# Mutations of a minibinder against a DUF2249 domain

The target was a DUF2249 domain-containing protein from Verrucomicrobiota, and the sequence used may represent one domain of it. The site was a largely helical, nonpolar patch bordered by charged side chains and a proline-containing loop.

Target sequence: MIEHGFTIDVRGLEPPQPMVRILEKLASMPKGSVLKAHTDRRPVHLLDILNMRGFTATTEEQPDGSFITTIRC

Starting minibinder, 73 residues: SKRLRRAIRRLLKFALRLLKSGKLNKKDKEKIEVIRDVARVMLIDIEPPASARKIVKKFFKIANEIAKKHGLN

Predicted complex (target, then binder):
Amino acid sequence: MIEHGFTIDVRGLEPPQPMVRILEKLASMPKGSVLKAHTDRRPVHLLDILNMRGFTATTEEQPDGSFITTIRC
Amino acid sequence: SKRLRRAIRRLLKFALRLLKSGKLNKKDKEKIEVIRDVARVMLIDIEPPASARKIVKKFFKIANEIAKKHGLN
């Protein structure tokens, strides 16, 4: 099975734009895709939404203090 | 502002009504779910940022178009 990998960088945007853009991107992706989302802050509310929707998501803090969240549809 | 917060509450109620209708196709349901989830997060803040105004207008437009498409307005 070939996994489609996508990335989105939403650093520098004011809330709620980062979450809006990430959720819109997820809605456009094929099933089984992986999205890596780069944010300025730990996306606590996004993670709650993803958990309630049954998505698998993990967040890792980067050396520069930003965050990358990996989301599997 | 109090006016923006009231608009977000109306948007959330509208999204929930459309989802409860059972009449949305898969693509439109996904769009309305994004609207529902973003509206919920925006309401966590007592004073949503002014930057949220553009998103609220966009989401009302999308929700109205979907409602009209399915005879729900």
């Amino acid at each position: 099975m070939i996994e489609h990998g996508f990335t989105i960088d939403v650093r520098g945007l004011e809330p709620p734009q980062p979450m809006v853009r990430i959720l819109e991107k997820l809605a456009s992706m094929p099933k089984g895709s992986v999205l890596k989302a780069h944010t300025d802050r730990r996306p606590v509310h996004l993670l709650d939404i993803l958990n309630m929707r049954g998505f698998t998501a993990t967040t890792e803090e980067q050396p520069d203090g930003s965050f990358i969240t990996t989301i599997r549809c | 502002s109090k006016r923006l917060r009231r608009a977000i509450r109306r948007l959330l109620k509208f999204a929930l009504r459309l989802l409860k209708s059972g009449k949305l196709n898969k693509k439109d349901k996904e769009k309305i779910e994004v609207i529902r989830d973003v509206a919920r997060v925006m309401l966590i803040d007592i004073e949503p940022p002014a930057s949220a105004r553009k998103i609220v207008k966009k989401f009302f437009k999308i929700a109205n178009e979907i409602a009209k498409k399915h005879g729900l307005n």

In the starting complex, binder helix 2 laid V34 against target L23, V38 against target M19 and V20, and V41 against target M19, H45 and I49. M42 met target P16, I44 met target H45, and D37 formed a salt bridge with target R53. From helix 3, S51 hydrogen-bonded to the backbone of target P15, I55 and F59 converged on target V20, and K58 paired with target E24.

All structures and binding effects were computed, and none was measured. Each mutant was compared with its parent, the best design at that point. Residues belong to the binder unless identified as the target's.

## 1. D37->K/V41->F

Given D37->K/V41->F, the binder was predicted to bind far worse, and could no longer be placed reliably on the target. Lysine put a positive charge where D37 had paired with target R53, while phenylalanine added a large ring where V41 had fitted against target M19, H45 and I49. Repulsion, crowding or both may have been responsible.

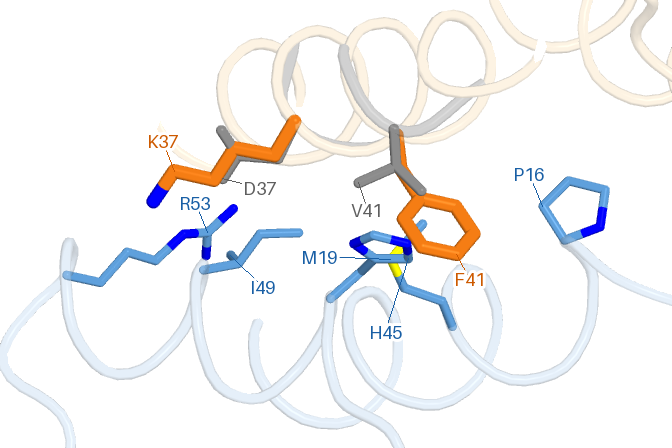
D37->K/V41->F laid onto the parent's pose, with old side chains in gray, new ones in orange, and target P16, M19, H45, I49 and R53 in blue. Here and below, any dashes link polar atoms that lie close in one sampled model; the text goes by what most predictions agree on, which may be fewer bonds.

## 2. A52->V

For A52->V, the computed result was a loss of binding relative to the parent. A52, in helix 3, had only grazed target P16, and valine made fuller contact. However, S51 lost its hydrogen bond to target P15, V38 lost target M19, and I55 lost target Q17. The added bulk probably displaced the surrounding interface.

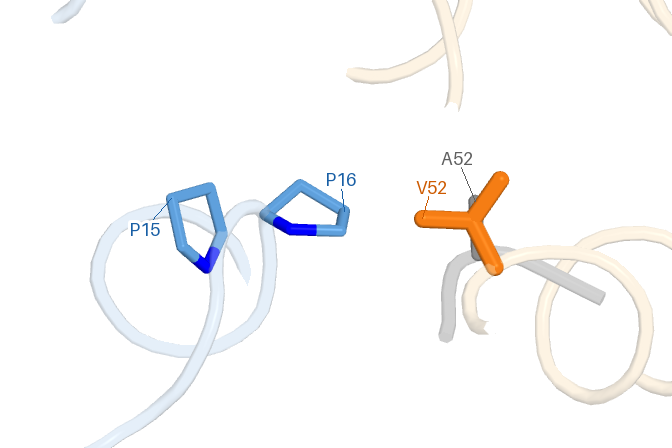
A52->V beside target P15 and P16.

## 3. K27->E

The predicted effect of K27->E on binding was about neutral. Neither side chain at this helix 2 position made lasting contact with the target, which probably explained why a charge reversal was tolerated. The mutation was not kept.

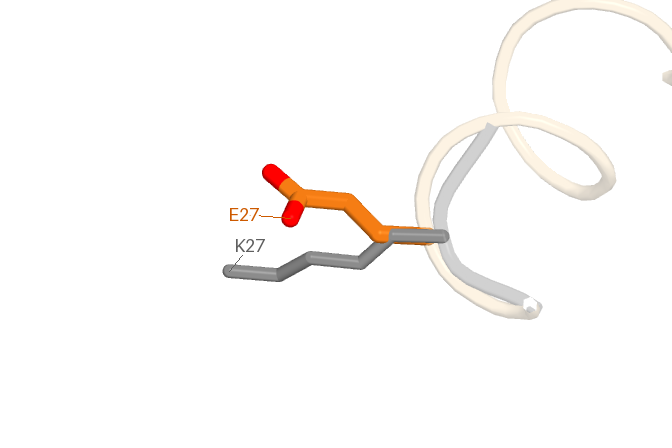
K27->E, with no target residue near enough to be drawn.

## 4. K26->E/A52->I

As a result of K26->E/A52->I, predicted affinity fell. Position 26, in helix 2, engaged the target in neither form. Isoleucine at 52 rested on target P16, and the hydrogen bond from S51 to target P15 again disappeared. The resemblance to A52->V suggested crowding at 52, although K26->E was not tested separately.

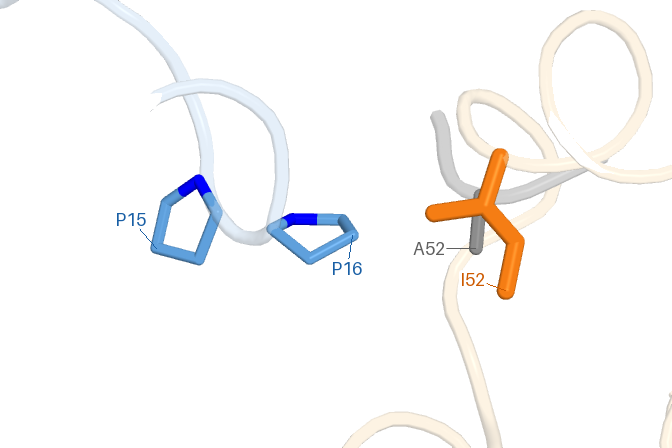
A52->I beside target P15 and P16.

## 5. V34->I

With V34->I, the binder was expected to bind far better. Valine in helix 2 had contacted target L23, whereas isoleucine, one carbon larger, reached target E24 as well. V38 also gained contact with target P16. The extra carbon appeared to fill available space while preserving a branched, nonpolar surface against the target's leucine. This mutant became the parent.

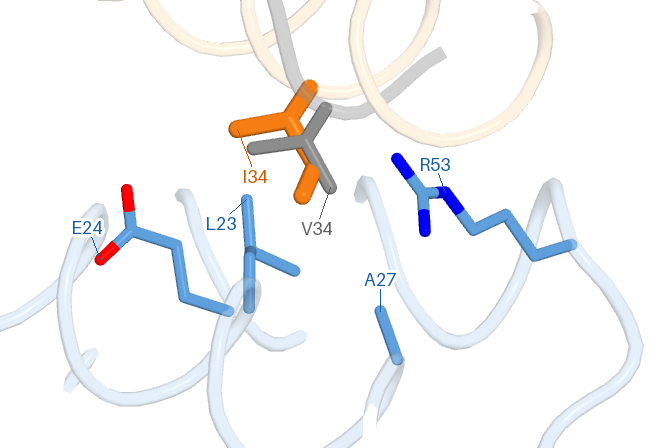
V34->I with target L23, E24, A27 and R53.

## 6. V38->M

Modelled binding of the V38->M mutant showed a large loss relative to the parent. V38 had sat in the middle of the nonpolar patch, against target P16, M19 and V20, and with methionine no dependable bound arrangement emerged. Because both residues are hydrophobic, the likely problem was shape, with a long chain replacing a compact one in a confined space.

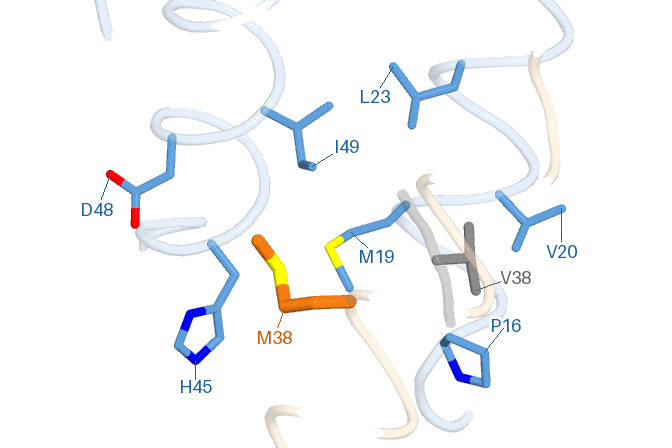
V38->M among target residues including P16, M19, V20 and L23.

## 7. I34->Q

The effect of I34->Q on predicted binding was strongly detrimental. Isoleucine had covered target L23 and E24, but the glutamine mutant's position on the target was uncertain. An amide is costly to bury without hydrogen-bond partners, so it was probably a poor match for target L23.

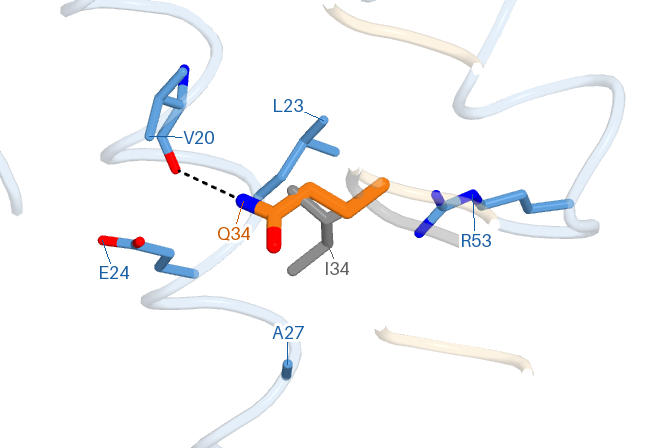
I34->Q with target V20, L23, E24, A27 and R53.

## 8. V41->A/F59->H

Following V41->A/F59->H, computed affinity was reduced. Alanine still touched target M19 and H45, but histidine barely reached target V20, on which F59 had rested. V38 also lost target M19, and the salt bridge from K58 to target E24 broke. Both mutations removed nonpolar surface, a plausible cause, but their contributions could not be separated.

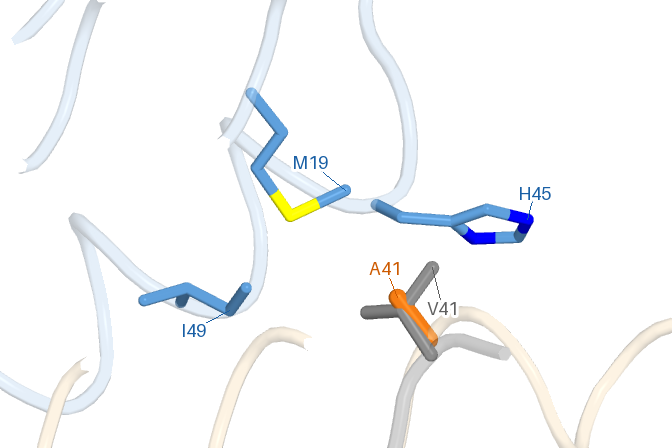
V41->A with target M19, H45 and I49.

## 9. I34->V/S51->T

Carrying I34->V/S51->T, the binder was predicted to bind worse. Position 34 lost target E24 and V38 lost target P16, undoing the earlier gains. Threonine exchanged serine's hydrogen bond to the backbone of target P15 for one to target E14, and touched target Q17. E33 regained a backbone hydrogen bond to target R53, while I44 left target H45. The return to valine probably contributed, given the result of V34->I alone, and threonine's own effect remained unknown.

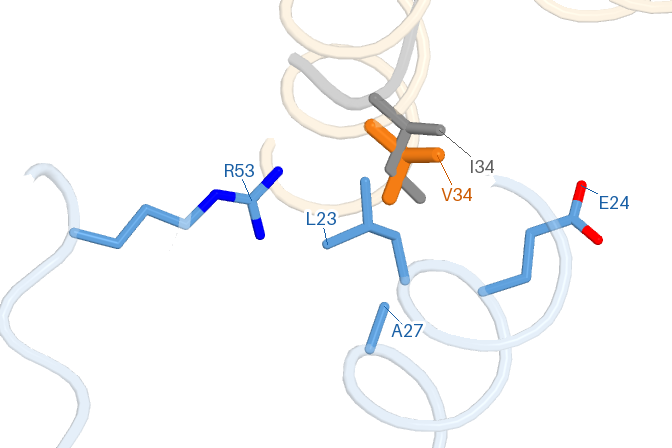
I34->V with target L23, E24, A27 and R53.

## 10. V41->Q

For V41->Q, the result was a large loss in modelled binding. Glutamine retained valine's contacts with target M19 and H45, although S51 lost its hydrogen bond to target P15. Touching the same residues evidently did not suffice, and a longer, polar side chain may have been hard to accommodate against the target's methionine.

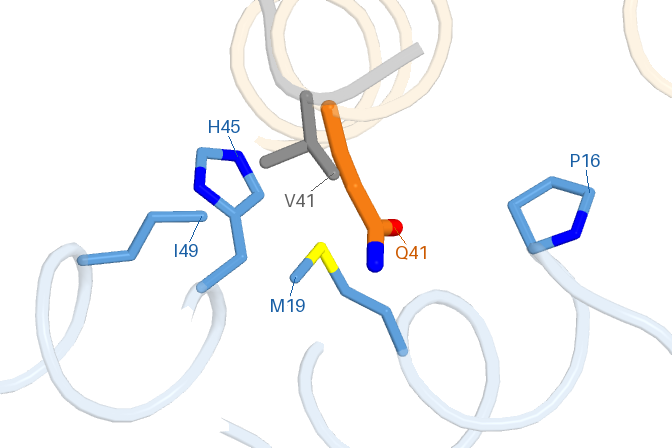
V41->Q with target P16, M19, H45 and I49.

## 11. I55->V

The predicted effect of I55->V on binding was favorable. In the parent, this helix 3 residue had contacted target P16 and V20, whereas valine contacted target P16 and Q17. The smaller side chain may have let the helix settle more comfortably, but the exchange of contacts did not itself explain the gain. The mutation was carried forward alongside V34->I.

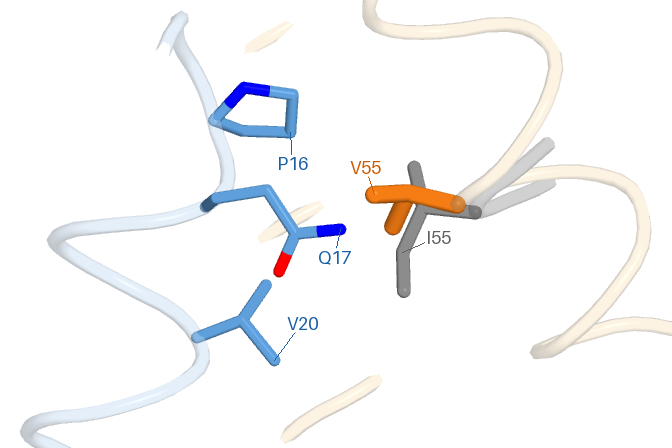
I55->V with target P16, Q17 and V20.

## 12. R40->K

As a result of R40->K, predicted affinity was essentially neither gained nor lost. Although it lay in helix 2, position 40 had no persistent target partner before or after, and its positive charge was conserved. The parent was retained.

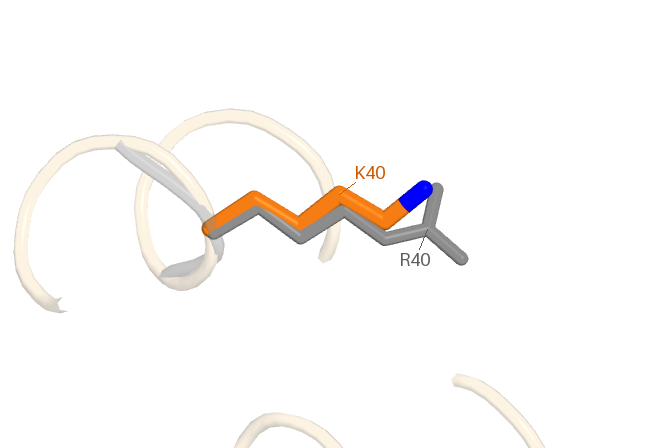
R40->K, with no target residue close enough to show.

## 13. D37->Y/V41->I

Given D37->Y/V41->I, the binder was expected to bind far worse. Tyrosine lay against target I49 and R53 but, being uncharged, could not reproduce aspartate's salt bridge to the latter. Isoleucine kept the contacts with target M19 and H45 while adding bulk. The lost charge pair was a plausible cause, though crowding at 41 could not be excluded.

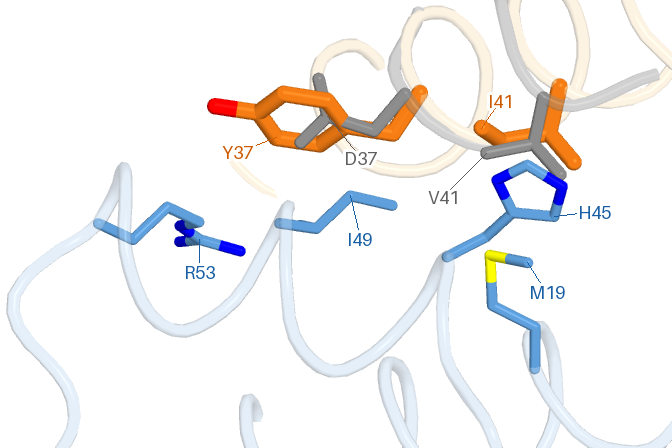
D37->Y/V41->I with target M19, H45, I49 and R53.

## 14. A39->S/P48->Y

Computed binding of the A39->S/P48->Y mutant showed a gain over the parent. P48, in the loop between helices 2 and 3, had made no sustained target contact. Tyrosine lay against target E14 and P15 and hydrogen-bonded to target R41, a combination suited to its flat ring and polar hydroxyl. V55 also picked up target V20. Position 39, in helix 2, stayed out of contact, so the new loop interactions were the likelier explanation, although neither mutation was tested alone. Both were carried forward.

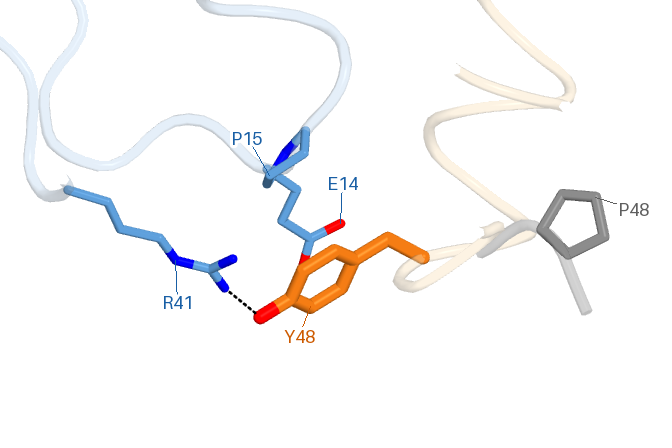
P48->Y with target E14, P15 and R41, the earlier binder laid onto the mutant's pose.

## 15. E47->D

The effect of E47->D on modelled binding was roughly neutral. In the parent, this loop glutamate had formed a salt bridge with target R41, which the shorter aspartate scarcely reached. The bridge therefore seemed to contribute little, as is common for charge pairs exposed to water. Glutamate was retained.

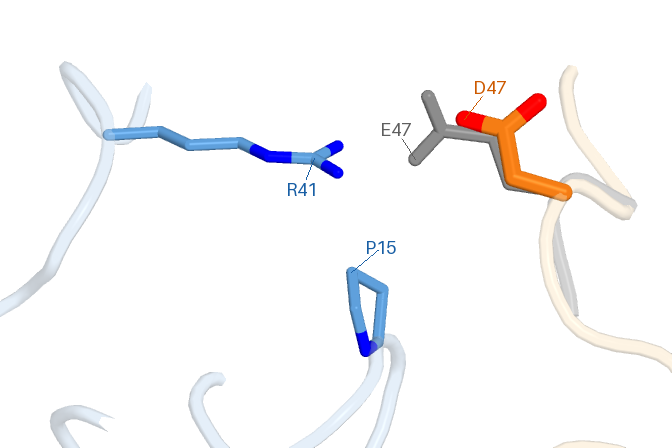
E47->D beside target P15 and R41.

## 16. A52->W/K58->R

With A52->W/K58->R, predicted affinity dropped sharply. Arginine preserved the salt bridge to target E24. Tryptophan contacted target P15 and P16 and hydrogen-bonded to the backbone of the former, but S51 lost a bond to the backbone of target E14, and V55 lost target Q17 and V20. As with valine and isoleucine, bulk at 52 seemed to gain contacts at its neighbors' expense, though arginine's share was unresolved.

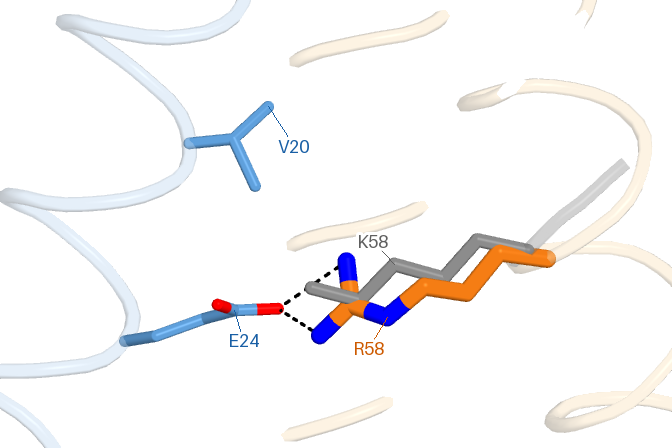
K58->R beside target V20 and E24.

## 17. S1->M

Given S1->M, the binder was predicted to bind much as the parent did. The N-terminal residue had no stable target contact in either form. V55 lost its contact with target Q17 without apparent consequence, and the mutation was not kept.

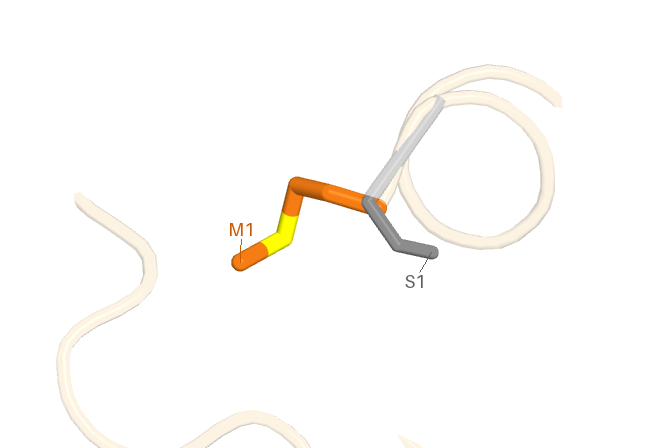
S1->M, with no target residue within drawing range.

## 18. S51->H/K58->N

For S51->H/K58->N, the computed result was a large loss of binding. Histidine still touched target E14 but lacked serine's hydrogen bonds to the backbone of target E14 and P15. Asparagine, shorter than lysine and uncharged, gave up the salt bridge to target E24. V55 lost target V20, while V41 gained target I49. Removing both polar anchors of helix 3 probably caused the decline, but neither mutation was isolated.

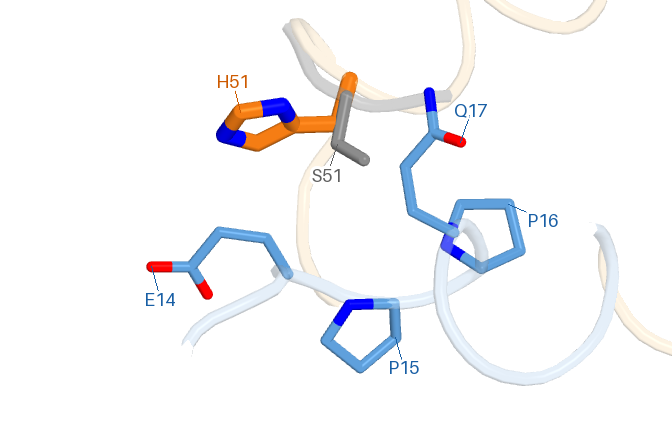
S51->H with target E14, P15, P16 and Q17.

## Final design and target preferences

The best design was mutant 14, which carried V34->I/A39->S/P48->Y/I55->V. It was predicted to bind far better than the starting design, and its interface was modelled with confidence.

Final sequence: SKRLRRAIRRLLKFALRLLKSGKLNKKDKEKIEIIRDVSRVMLIDIEYPASARKVVKKFFKIANEIAKKHGLN

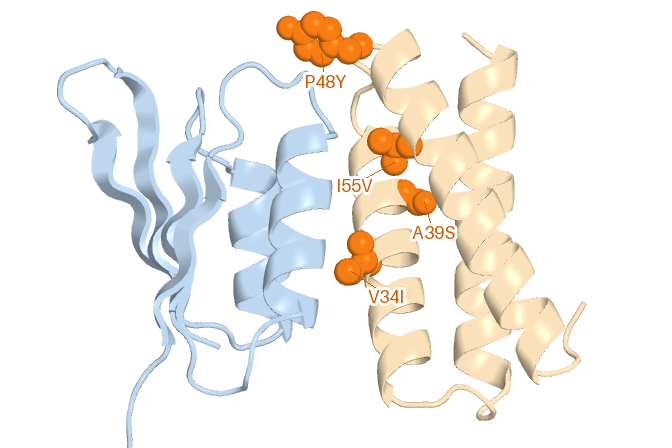
The whole final complex, with the target in pale blue, the binder in pale orange, and side chains that differ from the start as orange spheres.

The predictions favored a closely sized nonpolar core: isoleucine at 34 against target L23 and E24, valine at 38 against target P16, M19 and V20, valine at 41 against target M19 and H45, and valine at 55 against target P16, Q17 and V20. M42, I44 and F59 completed this surface but were not varied individually.

Around the core, the favored designs had aspartate at 37 facing target R53, lysine at 58 facing target E24, serine at 51 bonding to the backbone of target E14 and P15, and tyrosine at 48 spanning target E14, P15 and R41. These preferences rested on double mutants and were less certain.

The predictions disfavored a long side chain at 38, glutamine in place of the nonpolar residues at 34 or 41, and every mutant that enlarged A52. The substitutions tried at 1, 27, 40 and 47 made little difference. Overall, added bulk was favored where it extended the interface and left neighboring contacts intact.